# Nanobody substitutions against a Pseudomonas XRE family transcriptional regulator

The most distinctive residue at this site is a loop aspartate, which the nanobody meets with both backbone hydrogen bonds and salt bridges. It belongs to our target, an XRE family transcriptional regulator from Pseudomonas. All structures and binding changes here are computed, and none is measured in the lab.

Target sequence: MRHLVITGFYPDEKQDDSLQFELAVKDYELNQALAQLTESKTLEELEPGELELTEHQVRQVADLLKIDFPDGLEYFIGARAGA

Starting nanobody (VHH): EVQLVESGGGVVQPGRSLRLSCAASGFTFSRALMHWVRQAPGKGLEWIGWIVNNGKTAYNPSLKSLVTISRDDSTNTLYLQMNSLRAEDTAIYYCARRIRRPTDRSGGYWGKGTLVTVSS

The two are predicted to dock like this:
């Protein structure tokens, strides 16, 4: 079963690609909402890999998940395999 | 100048294993997020996975059981281990840094690729 993971990294000019933020979203309904919000697709239609979120999308995702994302990072969303 | 050079490709029989290497230079490899991506003949790019500086990995869900990505920071080398190879694994395999989408080579830093042919 697929789920989505949100990751955060420093901007390119920092020259440091270390992982700064990681949130795995396990709830099926939230994953469907995230897929719709970010790519206008179902969870099952998403291509593997990472999609960079725009600043607007980060705010929409924060509202949906009811969390705060740390400032100063670039955020990505990508599908992972279920166990 | 960022340079990425893949090696280890060749002709291999179905069912065998193969390990690819990517030699990196021109950046601080030990702090880099590295990706493997492949492109089968006549097909689009397919993301395989990534590995961050602390060794944590993420994989394409359809390939997760078949591949392992590792790194050796002392030799600035990225590895892709592939097991139980099938004809559909025939592709050019690329290592890449800082890609935005696996289907778009205009972003990030990419090697020239190494060809793997799985054939009887």
């Amino acid at each position: 079963m697929r789920h989505l993971v949100i990751t955060g990294f420093y901007p390119d000019e920092k020259q440091d690609d270390s992982l700064q933020f990681e949130l795995a979203v396990k709830d099926y309904e939230l994953n469907q909402a995230l897929a719709q919000l970010t790519e206008s697709k179902t969870l099952e239609e998403l291509e593997p890999g990472e999609l960079e979120l725009t600043e607007h999308q980060v705010r929409q995702v924060a509202d949906l998940l009811k969390i705060d994302f740390p400032d100063g990072l670039e955020y990505f969303i990508g599908a992972r395999a279920g166990a | 100048e960022v340079q990425l050079v893949e090696s280890g490709g060749g002709v291999v029989q179905p069912g065998r294993s193969l390990r690819l290497s990517c030699a990196a230079s021109g950046f601080t490899f030990s702090r880099a997020l590295m990706h493997w991506v492949r492109q089968a003949p006549g097909k689009g790019l397919e993301w395989i996975g990534w590995i961050v500086n602390n060794g944590k990995t993420a994989y394409n869900p359809s390939l997760k059981s078949l591949v392992t990505i590792s790194r050796d920071d002392s030799t600035n080398t990225l590895y892709l281990q592939m097991n139980s190879l099938r004809a559909e694994d025939t592709a050019i395999y690329y290592c890449a840094r800082r890609i935005r989408r696996p289907t778009d080579r205009s972003g990030g830093y990419w090697g020239k690729g190494t060809l793997v042919t799985v054939s009887s």

Numbering is sequential along each chain and follows no antibody scheme. The aspartate is target Asp17, contacted by binder Arg31 and Leu33 in CDR1 and Arg97 and Arg98 in CDR3. Elsewhere, binder Trp47, Trp50, Asn60, Pro61 and Pro102 lie along the target loop from Pro48 to Glu50. Each candidate is built on, and compared with, the baseline, meaning the best design so far.

## Candidate 1: Arg100 to Leu

With Arg100 to Leu applied, binding is predicted to be reduced. This CDR3 arginine only grazes target Asp12, Glu50 and Glu52, and the leucine variant has no reliable pose to inspect. A positive charge may help near these acids even without close contact. The starting design remains the baseline.

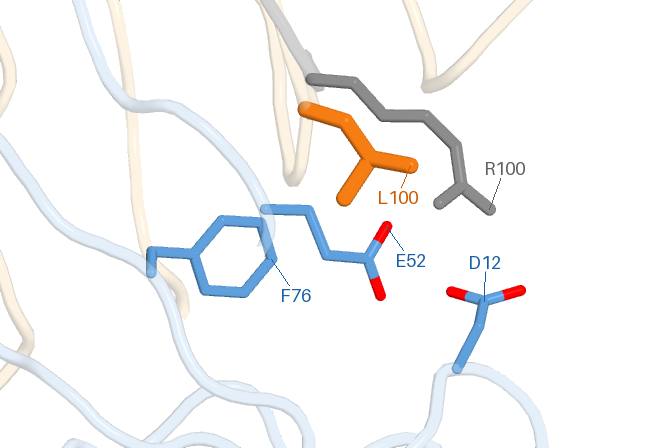
Arg100 to Leu near target Asp12, Glu52 and Phe76, with the old side chain gray, the new one orange and target residues blue. In every panel, a dashed line is a polar contact in that particular model; only those that persist from model to model count as bonds in the text.

## Candidate 2: Leu33 to Ile

The Leu33 to Ile form is predicted to perform worse than the baseline. In CDR1, Leu33 rests against target Phe9 and Asp17, and its backbone hydrogen bonds to Asp17. Isoleucine branches closer to the backbone and might fit awkwardly, though the modelled complex is too uncertain to show this. Leucine stays.

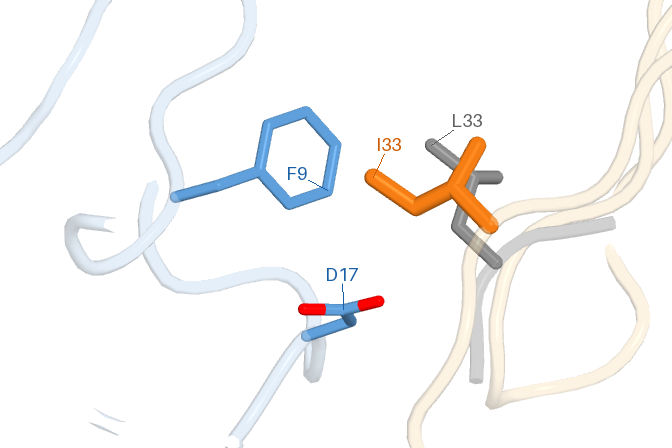
Leu33 to Ile beside target Phe9 and Asp17.

## Candidate 3: Lys56 to Tyr

Lys56 to Tyr seems to leave predicted affinity intact. The CDR2 lysine forms a salt bridge with target Glu22, whereas tyrosine finds no lasting partner. Binder Trp50 gains contact with target Thr7 and Phe9, while binder Pro61 loses target Arg80. The salt bridge looks dispensable here, but the baseline is unchanged.

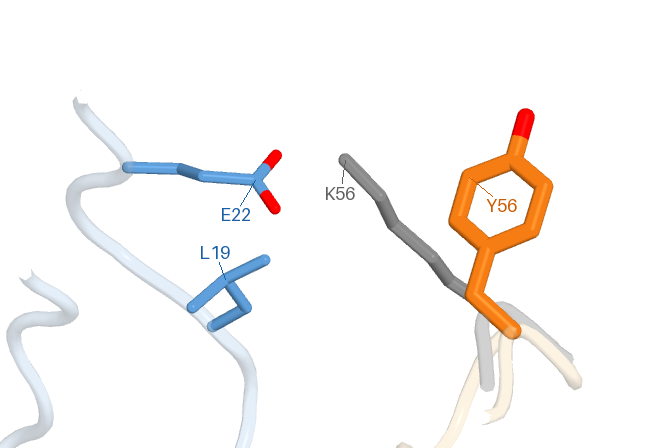
Lys56 to Tyr near target Leu19 and Glu22.

## Candidate 4: Lys56 to Ser

For Lys56 to Ser, computed affinity is improved. Serine also gives up the bridge to target Glu22 without a stable contact of its own. Binder Trp50 again gains target Thr7 and Phe9, and binder Arg31 adds a backbone hydrogen bond with target Ser18, while binder Pro61 loses target Arg80 and Ala81. The benefit may be indirect, with a small side chain letting neighboring residues settle differently. This becomes the baseline.

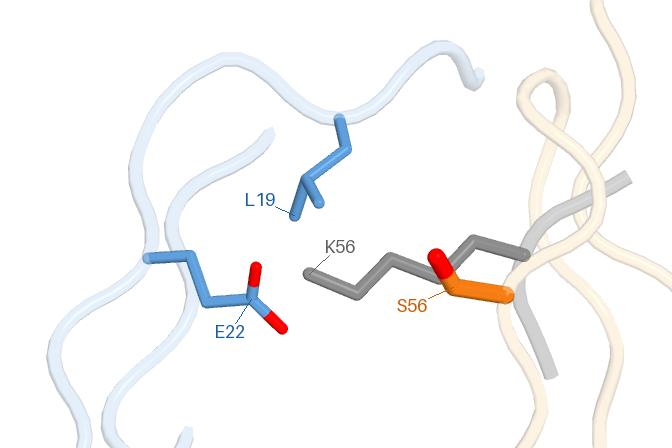
Lys56 to Ser near target Leu19 and Glu22.

## Candidate 5: Ala58 to Glu

In the modelled complex, the Ala58 to Glu variant binds less favorably than the baseline. This CDR2 position keeps its packing against target Arg80 and adds a salt bridge to it. However, binder Trp50 loses target Thr7, binder Lys64 loses target Ala81, and binder Asn53 loses its hydrogen bond to the target Leu19 backbone. Accommodating the new charge pair apparently costs more than it returns, so alanine stays.

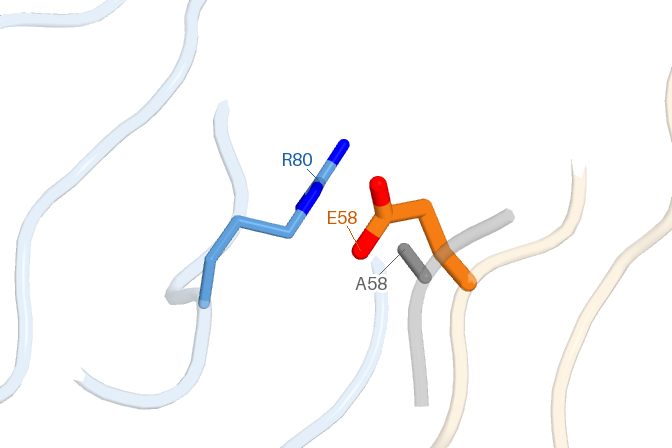
Ala58 to Glu beside target Arg80.

## Candidate 6: Asn54 to Asp, Ala58 to Glu and Ser106 to Glu

With Asn54 to Asp, Ala58 to Glu and Ser106 to Glu, the predicted association seems to deteriorate. Beforehand, Asn54 in CDR2 brushes target Leu19, Ala58 touches target Arg80, and Ser106 in CDR3 has no consistent partner. No dependable pose emerges afterward. Adding negative charge against an acidic surface is plausibly unhelpful, although Glu58 is already unfavorable alone. None is kept.

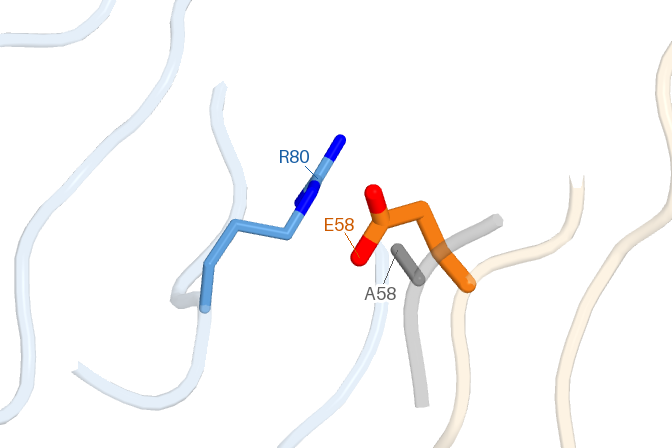
Ala58 to Glu, one substitution in this candidate, beside target Arg80.

## Candidate 7: Arg98 to His

With Arg98 to His applied, binding is expected to be greatly reduced. Arg98 in CDR3 lies against target Asp12 and Asp17 and forms salt bridges with them. Histidine is shorter and mostly neutral, so it probably cannot do that job, though the variant cannot be placed with confidence. Arginine stays.

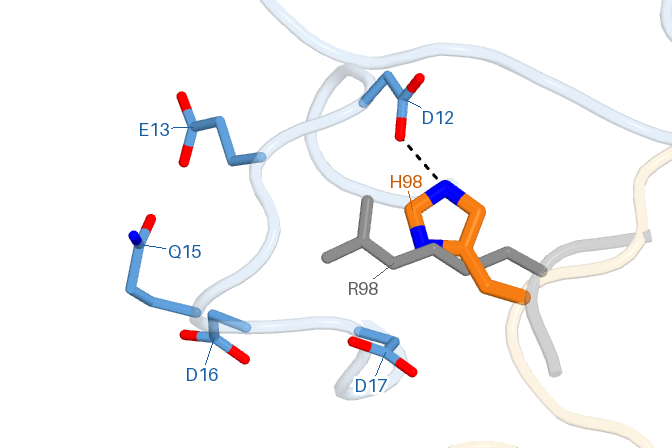
Arg98 to His among target Asp12, Gln15, Asp16 and Asp17.

## Candidate 8: Asn53 to His

Against the target, the Asn53 to His form is computed to perform worse than the baseline. Both residues at this CDR2 position touch target Ser18 and hydrogen bond to the target Leu19 backbone, and histidine adds packing against Leu19. The contacts do not explain the decline. Asparagine is retained.

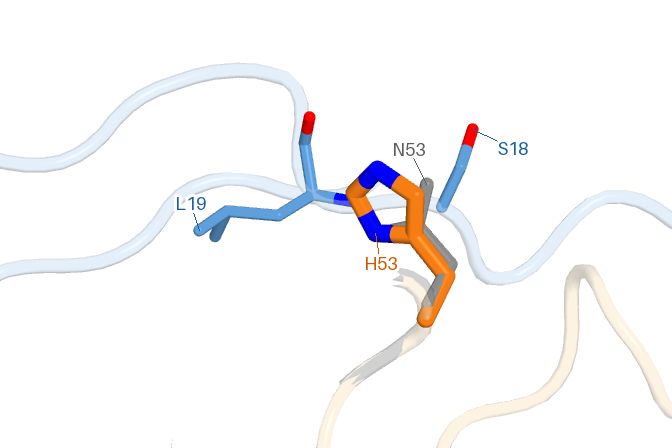
Asn53 to His beside target Ser18 and Leu19.

## Candidate 9: Arg100 to Tyr

Arg100 to Tyr appears to preserve modelled affinity. In the current baseline, Arg100 forms salt bridges with target Asp12, Glu52 and Glu74 and leans on Phe76. Tyrosine keeps only the Phe76 contact, but binder Arg101 gains packing and a backbone hydrogen bond with target Glu50, and binder Leu33 gains packing against target Asp17. Aromatic packing and these adjustments may offset the lost charge. The baseline keeps arginine.

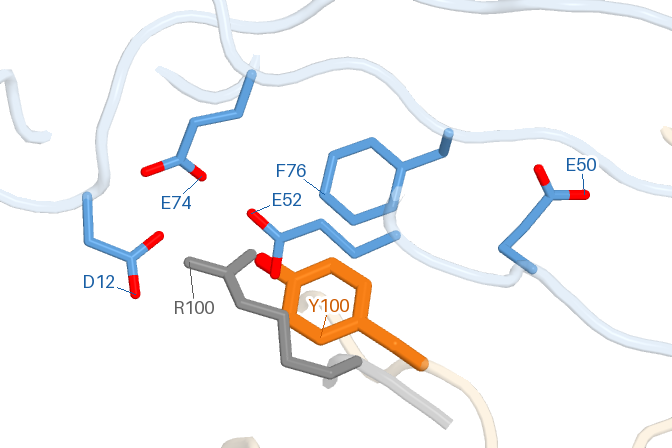
Arg100 to Tyr among target Asp12, Glu50, Glu52, Glu74 and Phe76.

## Candidate 10: Arg31 to Lys, Val52 to Leu and Ser56 to Arg

For Arg31 to Lys, Val52 to Leu and Ser56 to Arg together, predicted affinity is improved. In CDR1, Lys31 keeps the backbone hydrogen bond with target Asp17 but loses the one with Ser18 and the salt bridge to Asp16. In CDR2, the longer Leu52 extends valine's hydrophobic contact with target Phe9 to Leu19, and Arg56 restores a salt bridge to target Glu22.

Elsewhere, binder Leu33 gains packing against target Asp17, binder Arg97 pairs with target Asp12, and binder Trp50 trades target Thr7 and Phe9 for a hydrogen bond to Glu50. Binder Asn53 loses its bond to the target Leu19 backbone. No single substitution can take the credit, and all three enter the baseline.

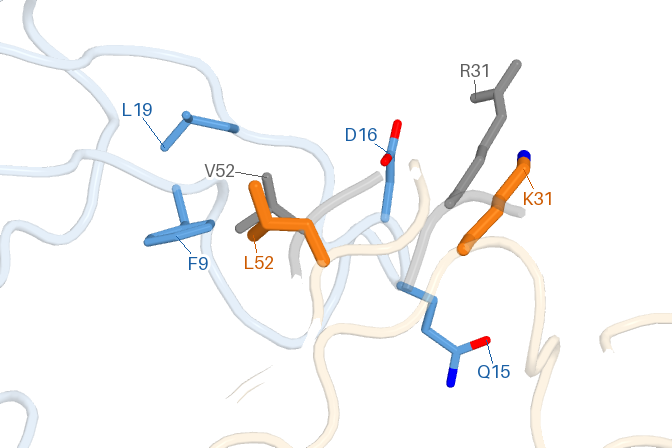
Arg31 to Lys and Val52 to Leu with target Phe9, Gln15, Asp16 and Leu19.

## Candidate 11: Ala32 to Gln

In the calculations, the Ala32 to Gln variant is predicted to bind far less favorably than the baseline. Ala32 makes only glancing contact with target Asp17, but it sits between the CDR1 residues whose backbones hold that aspartate. A larger side chain could distort this stretch, although there is no trustworthy pose to confirm it. Alanine stays.

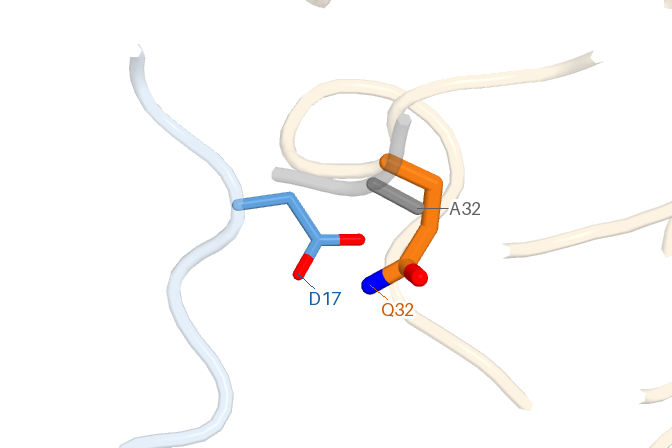
Ala32 to Gln beside target Asp17.

## Candidate 12: Trp50 to Glu, Arg101 to Met and Tyr109 to Asn

With Trp50 to Glu, Arg101 to Met and Tyr109 to Asn, the modelled association deteriorates sharply. In the baseline, Trp50 in CDR2 touches and hydrogen bonds to target Glu50. In CDR3, Arg101 rests on target Leu51 and Tyr109 hydrogen bonds to target Asp12. The new glutamate could repel target Glu50, but the pose is uncertain and the effects cannot be separated. All three are dropped.

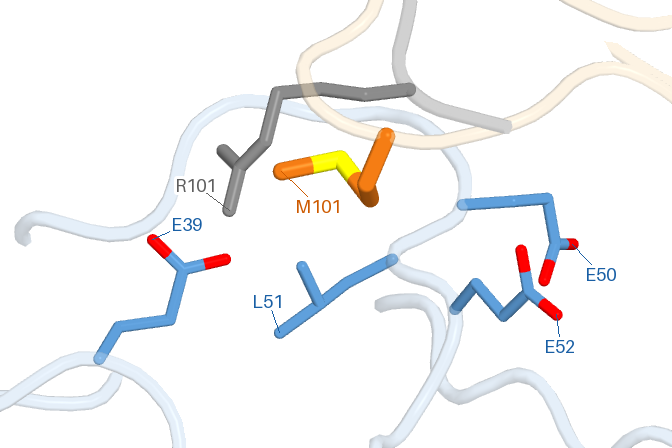
Arg101 to Met near target Glu39, Glu50, Leu51 and Glu52.

## Candidate 13: Leu33 to Ile

With Leu33 to Ile applied to the present baseline, predicted binding is greatly reduced. This time there is a pose, and isoleucine keeps leucine's contacts with target Phe9 and Asp17. The differences are nearby: binder Leu52 loses target Phe9 and Leu19, and binder Trp50 gains Phe9 but loses its hydrogen bond to target Glu50. That suggests the branching at position 33 affects how its neighbors pack. Leucine stays.

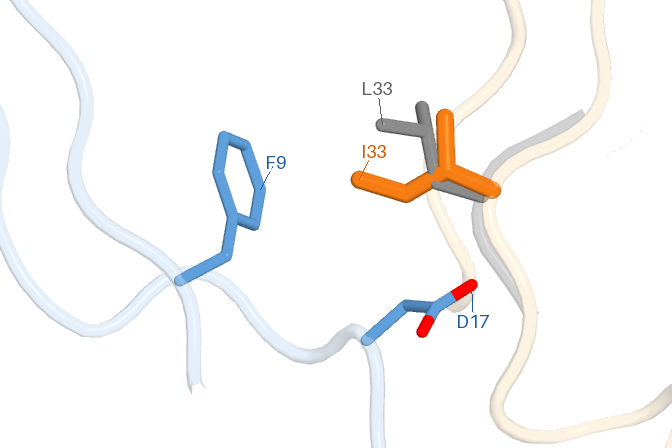
Leu33 to Ile with target Phe9 and Asp17.

## Candidate 14: Arg98 to Tyr

The Arg98 to Tyr form is expected to perform far worse than the baseline. Arg98 now forms salt bridges with target Asp12, Asp17 and Glu74 and hydrogen bonds to the target Tyr10 backbone. The variant yields no credible placement. A neutral ring presumably cannot satisfy this cluster of acids, even with a hydroxyl, and arginine is retained.

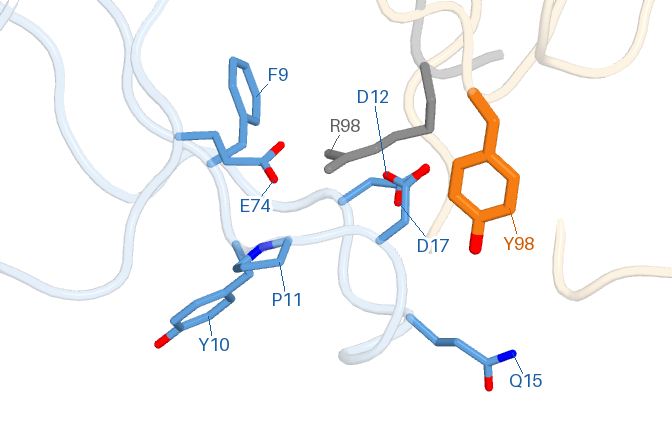
Arg98 to Tyr among target Tyr10, Asp12, Asp17 and Glu74.

## Candidate 15: Arg97 to Tyr, Arg100 to Tyr and Tyr109 to Pro

Combining Arg97 to Tyr, Arg100 to Tyr and Tyr109 to Pro seems to diminish computed affinity severely. In the baseline CDR3, Arg97 pairs with target Asp12 and Asp17, Arg100 pairs with target Glu52 and Glu74, and Tyr109 hydrogen bonds to target Asp12. The new contacts are unresolved. Tyr100 alone is tolerated on an earlier baseline, so suspicion falls on losing Arg97, on the combined loss of charge, or on proline constraining the loop. The baseline stands.

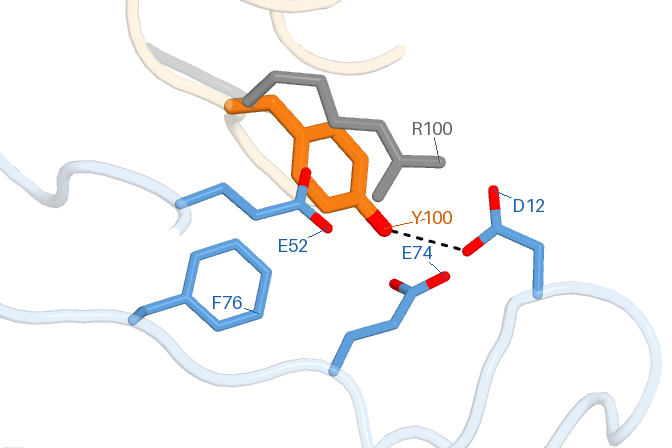
Arg100 to Tyr near target Asp12, Glu52, Glu74 and Phe76.

## Candidate 16: Arg98 to Phe

For Arg98 to Phe, predicted affinity is much worse. Phenylalanine holds no stable contact, so the links to target Tyr10, Asp12, Asp17 and Glu74 disappear. Binder Arg97 also loses its bridge to target Asp12, and binder Arg100 its backbone hydrogen bond with target Glu52. Together with the histidine and tyrosine results, this points to a need for arginine's charge and reach. Arg98 stays.

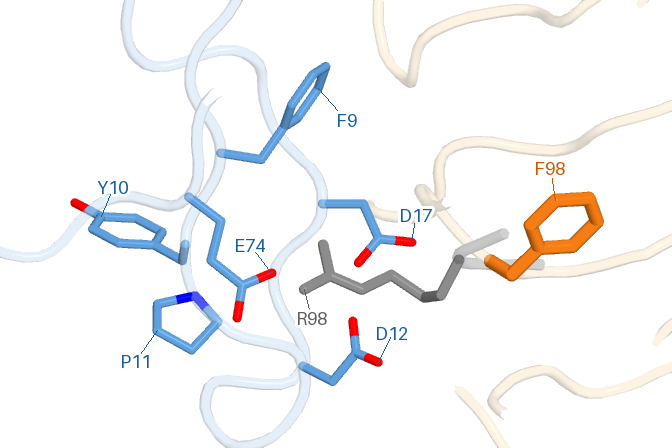
Arg98 to Phe among target Tyr10, Asp12, Asp17 and Glu74.

## Candidate 17: Leu33 to Asn, Trp50 to Lys and Arg101 to Trp

As modelled, the variant with Leu33 to Asn, Trp50 to Lys and Arg101 to Trp binds far less favorably than the baseline. This alters every CDR: Leu33 normally meets target Phe9 and Asp17, Trp50 meets target Glu50, and Arg101 meets target Leu51. Losing hydrophobic bulk near Phe9 is one possible cause, but no convincing pose is available and no substitution is isolated. None carries forward.

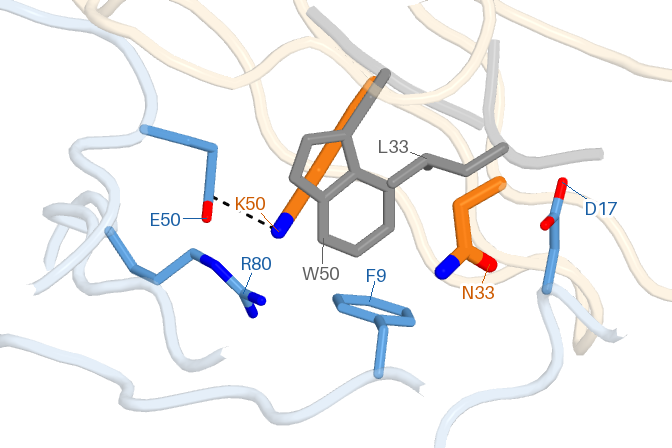
Trp50 to Lys and Leu33 to Asn with target Phe9, Asp17, Glu50 and Arg80.

## Candidate 18: Pro102 to Trp

With Pro102 to Trp, the predicted association seems to hold. The CDR3 proline touches target Gly49, whereas tryptophan spreads across target Glu47, Pro48, Gly49 and Glu50 and hydrogen bonds to the Pro48 backbone. The wider footprint brings no clear gain, perhaps because proline's rigidity is lost in exchange. The baseline keeps proline.

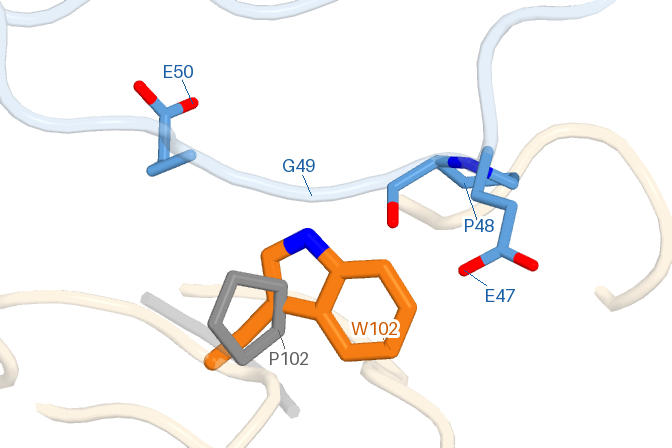
Pro102 to Trp along target Glu47, Pro48, Gly49 and Glu50.

## Candidate 19: Arg101 to Asn

With Arg101 to Asn applied, binding is predicted to be enhanced. Both side chains rest against target Leu51, and the added contacts come from their CDR3 neighbors. Binder Arg100 gains target Phe76, and binder Pro102 gains target Glu50 and Leu51. The smaller residue may let the loop sit more snugly. This substitution is kept.

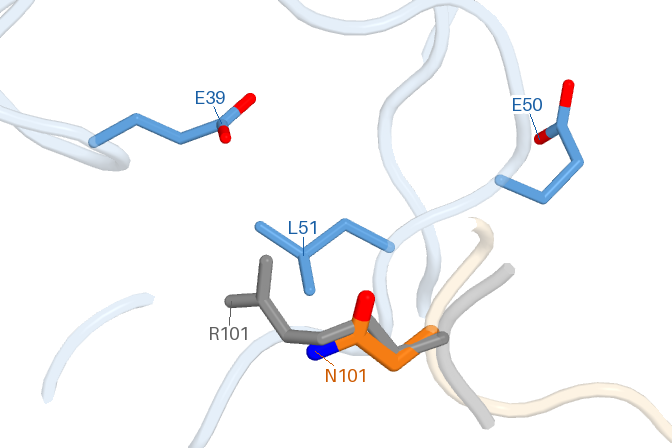
Arg101 to Asn near target Glu39, Glu50 and Leu51.

## The resulting design: Arg31 to Lys, Val52 to Leu, Lys56 to Arg and Arg101 to Asn

Candidate 19 is the best of the series. It is predicted to bind far better than the starting design, with moderate confidence in the modelled interface.

Final sequence: EVQLVESGGGVVQPGRSLRLSCAASGFTFSKALMHWVRQAPGKGLEWIGWILNNGRTAYNPSLKSLVTISRDDSTNTLYLQMNSLRAEDTAIYYCARRIRNPTDRSGGYWGKGTLVTVSS

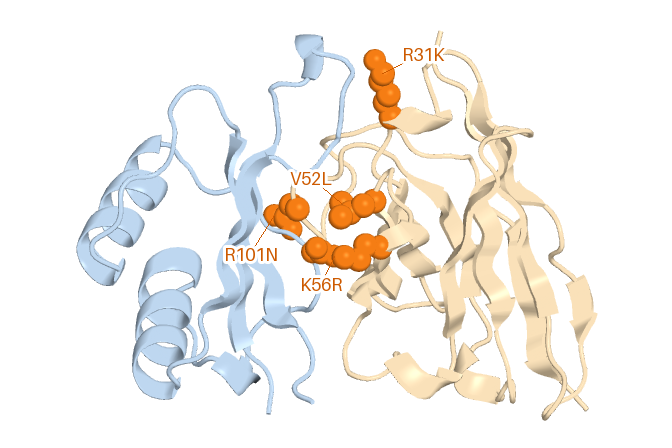
The whole final complex, with the target pale blue, the binder pale orange and the side chains that differ from the start as orange spheres.

## What this target wants from a binder

Above all, the predictions favor arginine at binder position 98, facing target Asp12 and Asp17. Every replacement tried there fares far worse. Binder Arg97 and Arg100 extend the positive surface toward target Asp17, Glu52 and Glu74, although position 100 can also accept a tyrosine against target Phe76.

Around target Phe9 and Leu19, the favored design has leucines at binder positions 33 and 52, with a small alanine at 32 where the CDR1 backbone holds target Asp17. It keeps binder Asn53 against target Ser18 and Ala58 against target Arg80. Binder Trp47, Trp50, Asn60, Pro61 and Pro102 cover the target loop from Pro48 to Leu51, where a compact asparagine at binder position 101 is preferred to arginine. Binder position 56 is permissive, and 102 tolerates tryptophan.

The predictions argue against neutral rings at binder position 98, isoleucine at 33, glutamine at 32, histidine at 53, leucine at 100 and glutamate at 58. They also favor judging each substitution across the whole interface, since a new local contact can come with losses among its neighbors.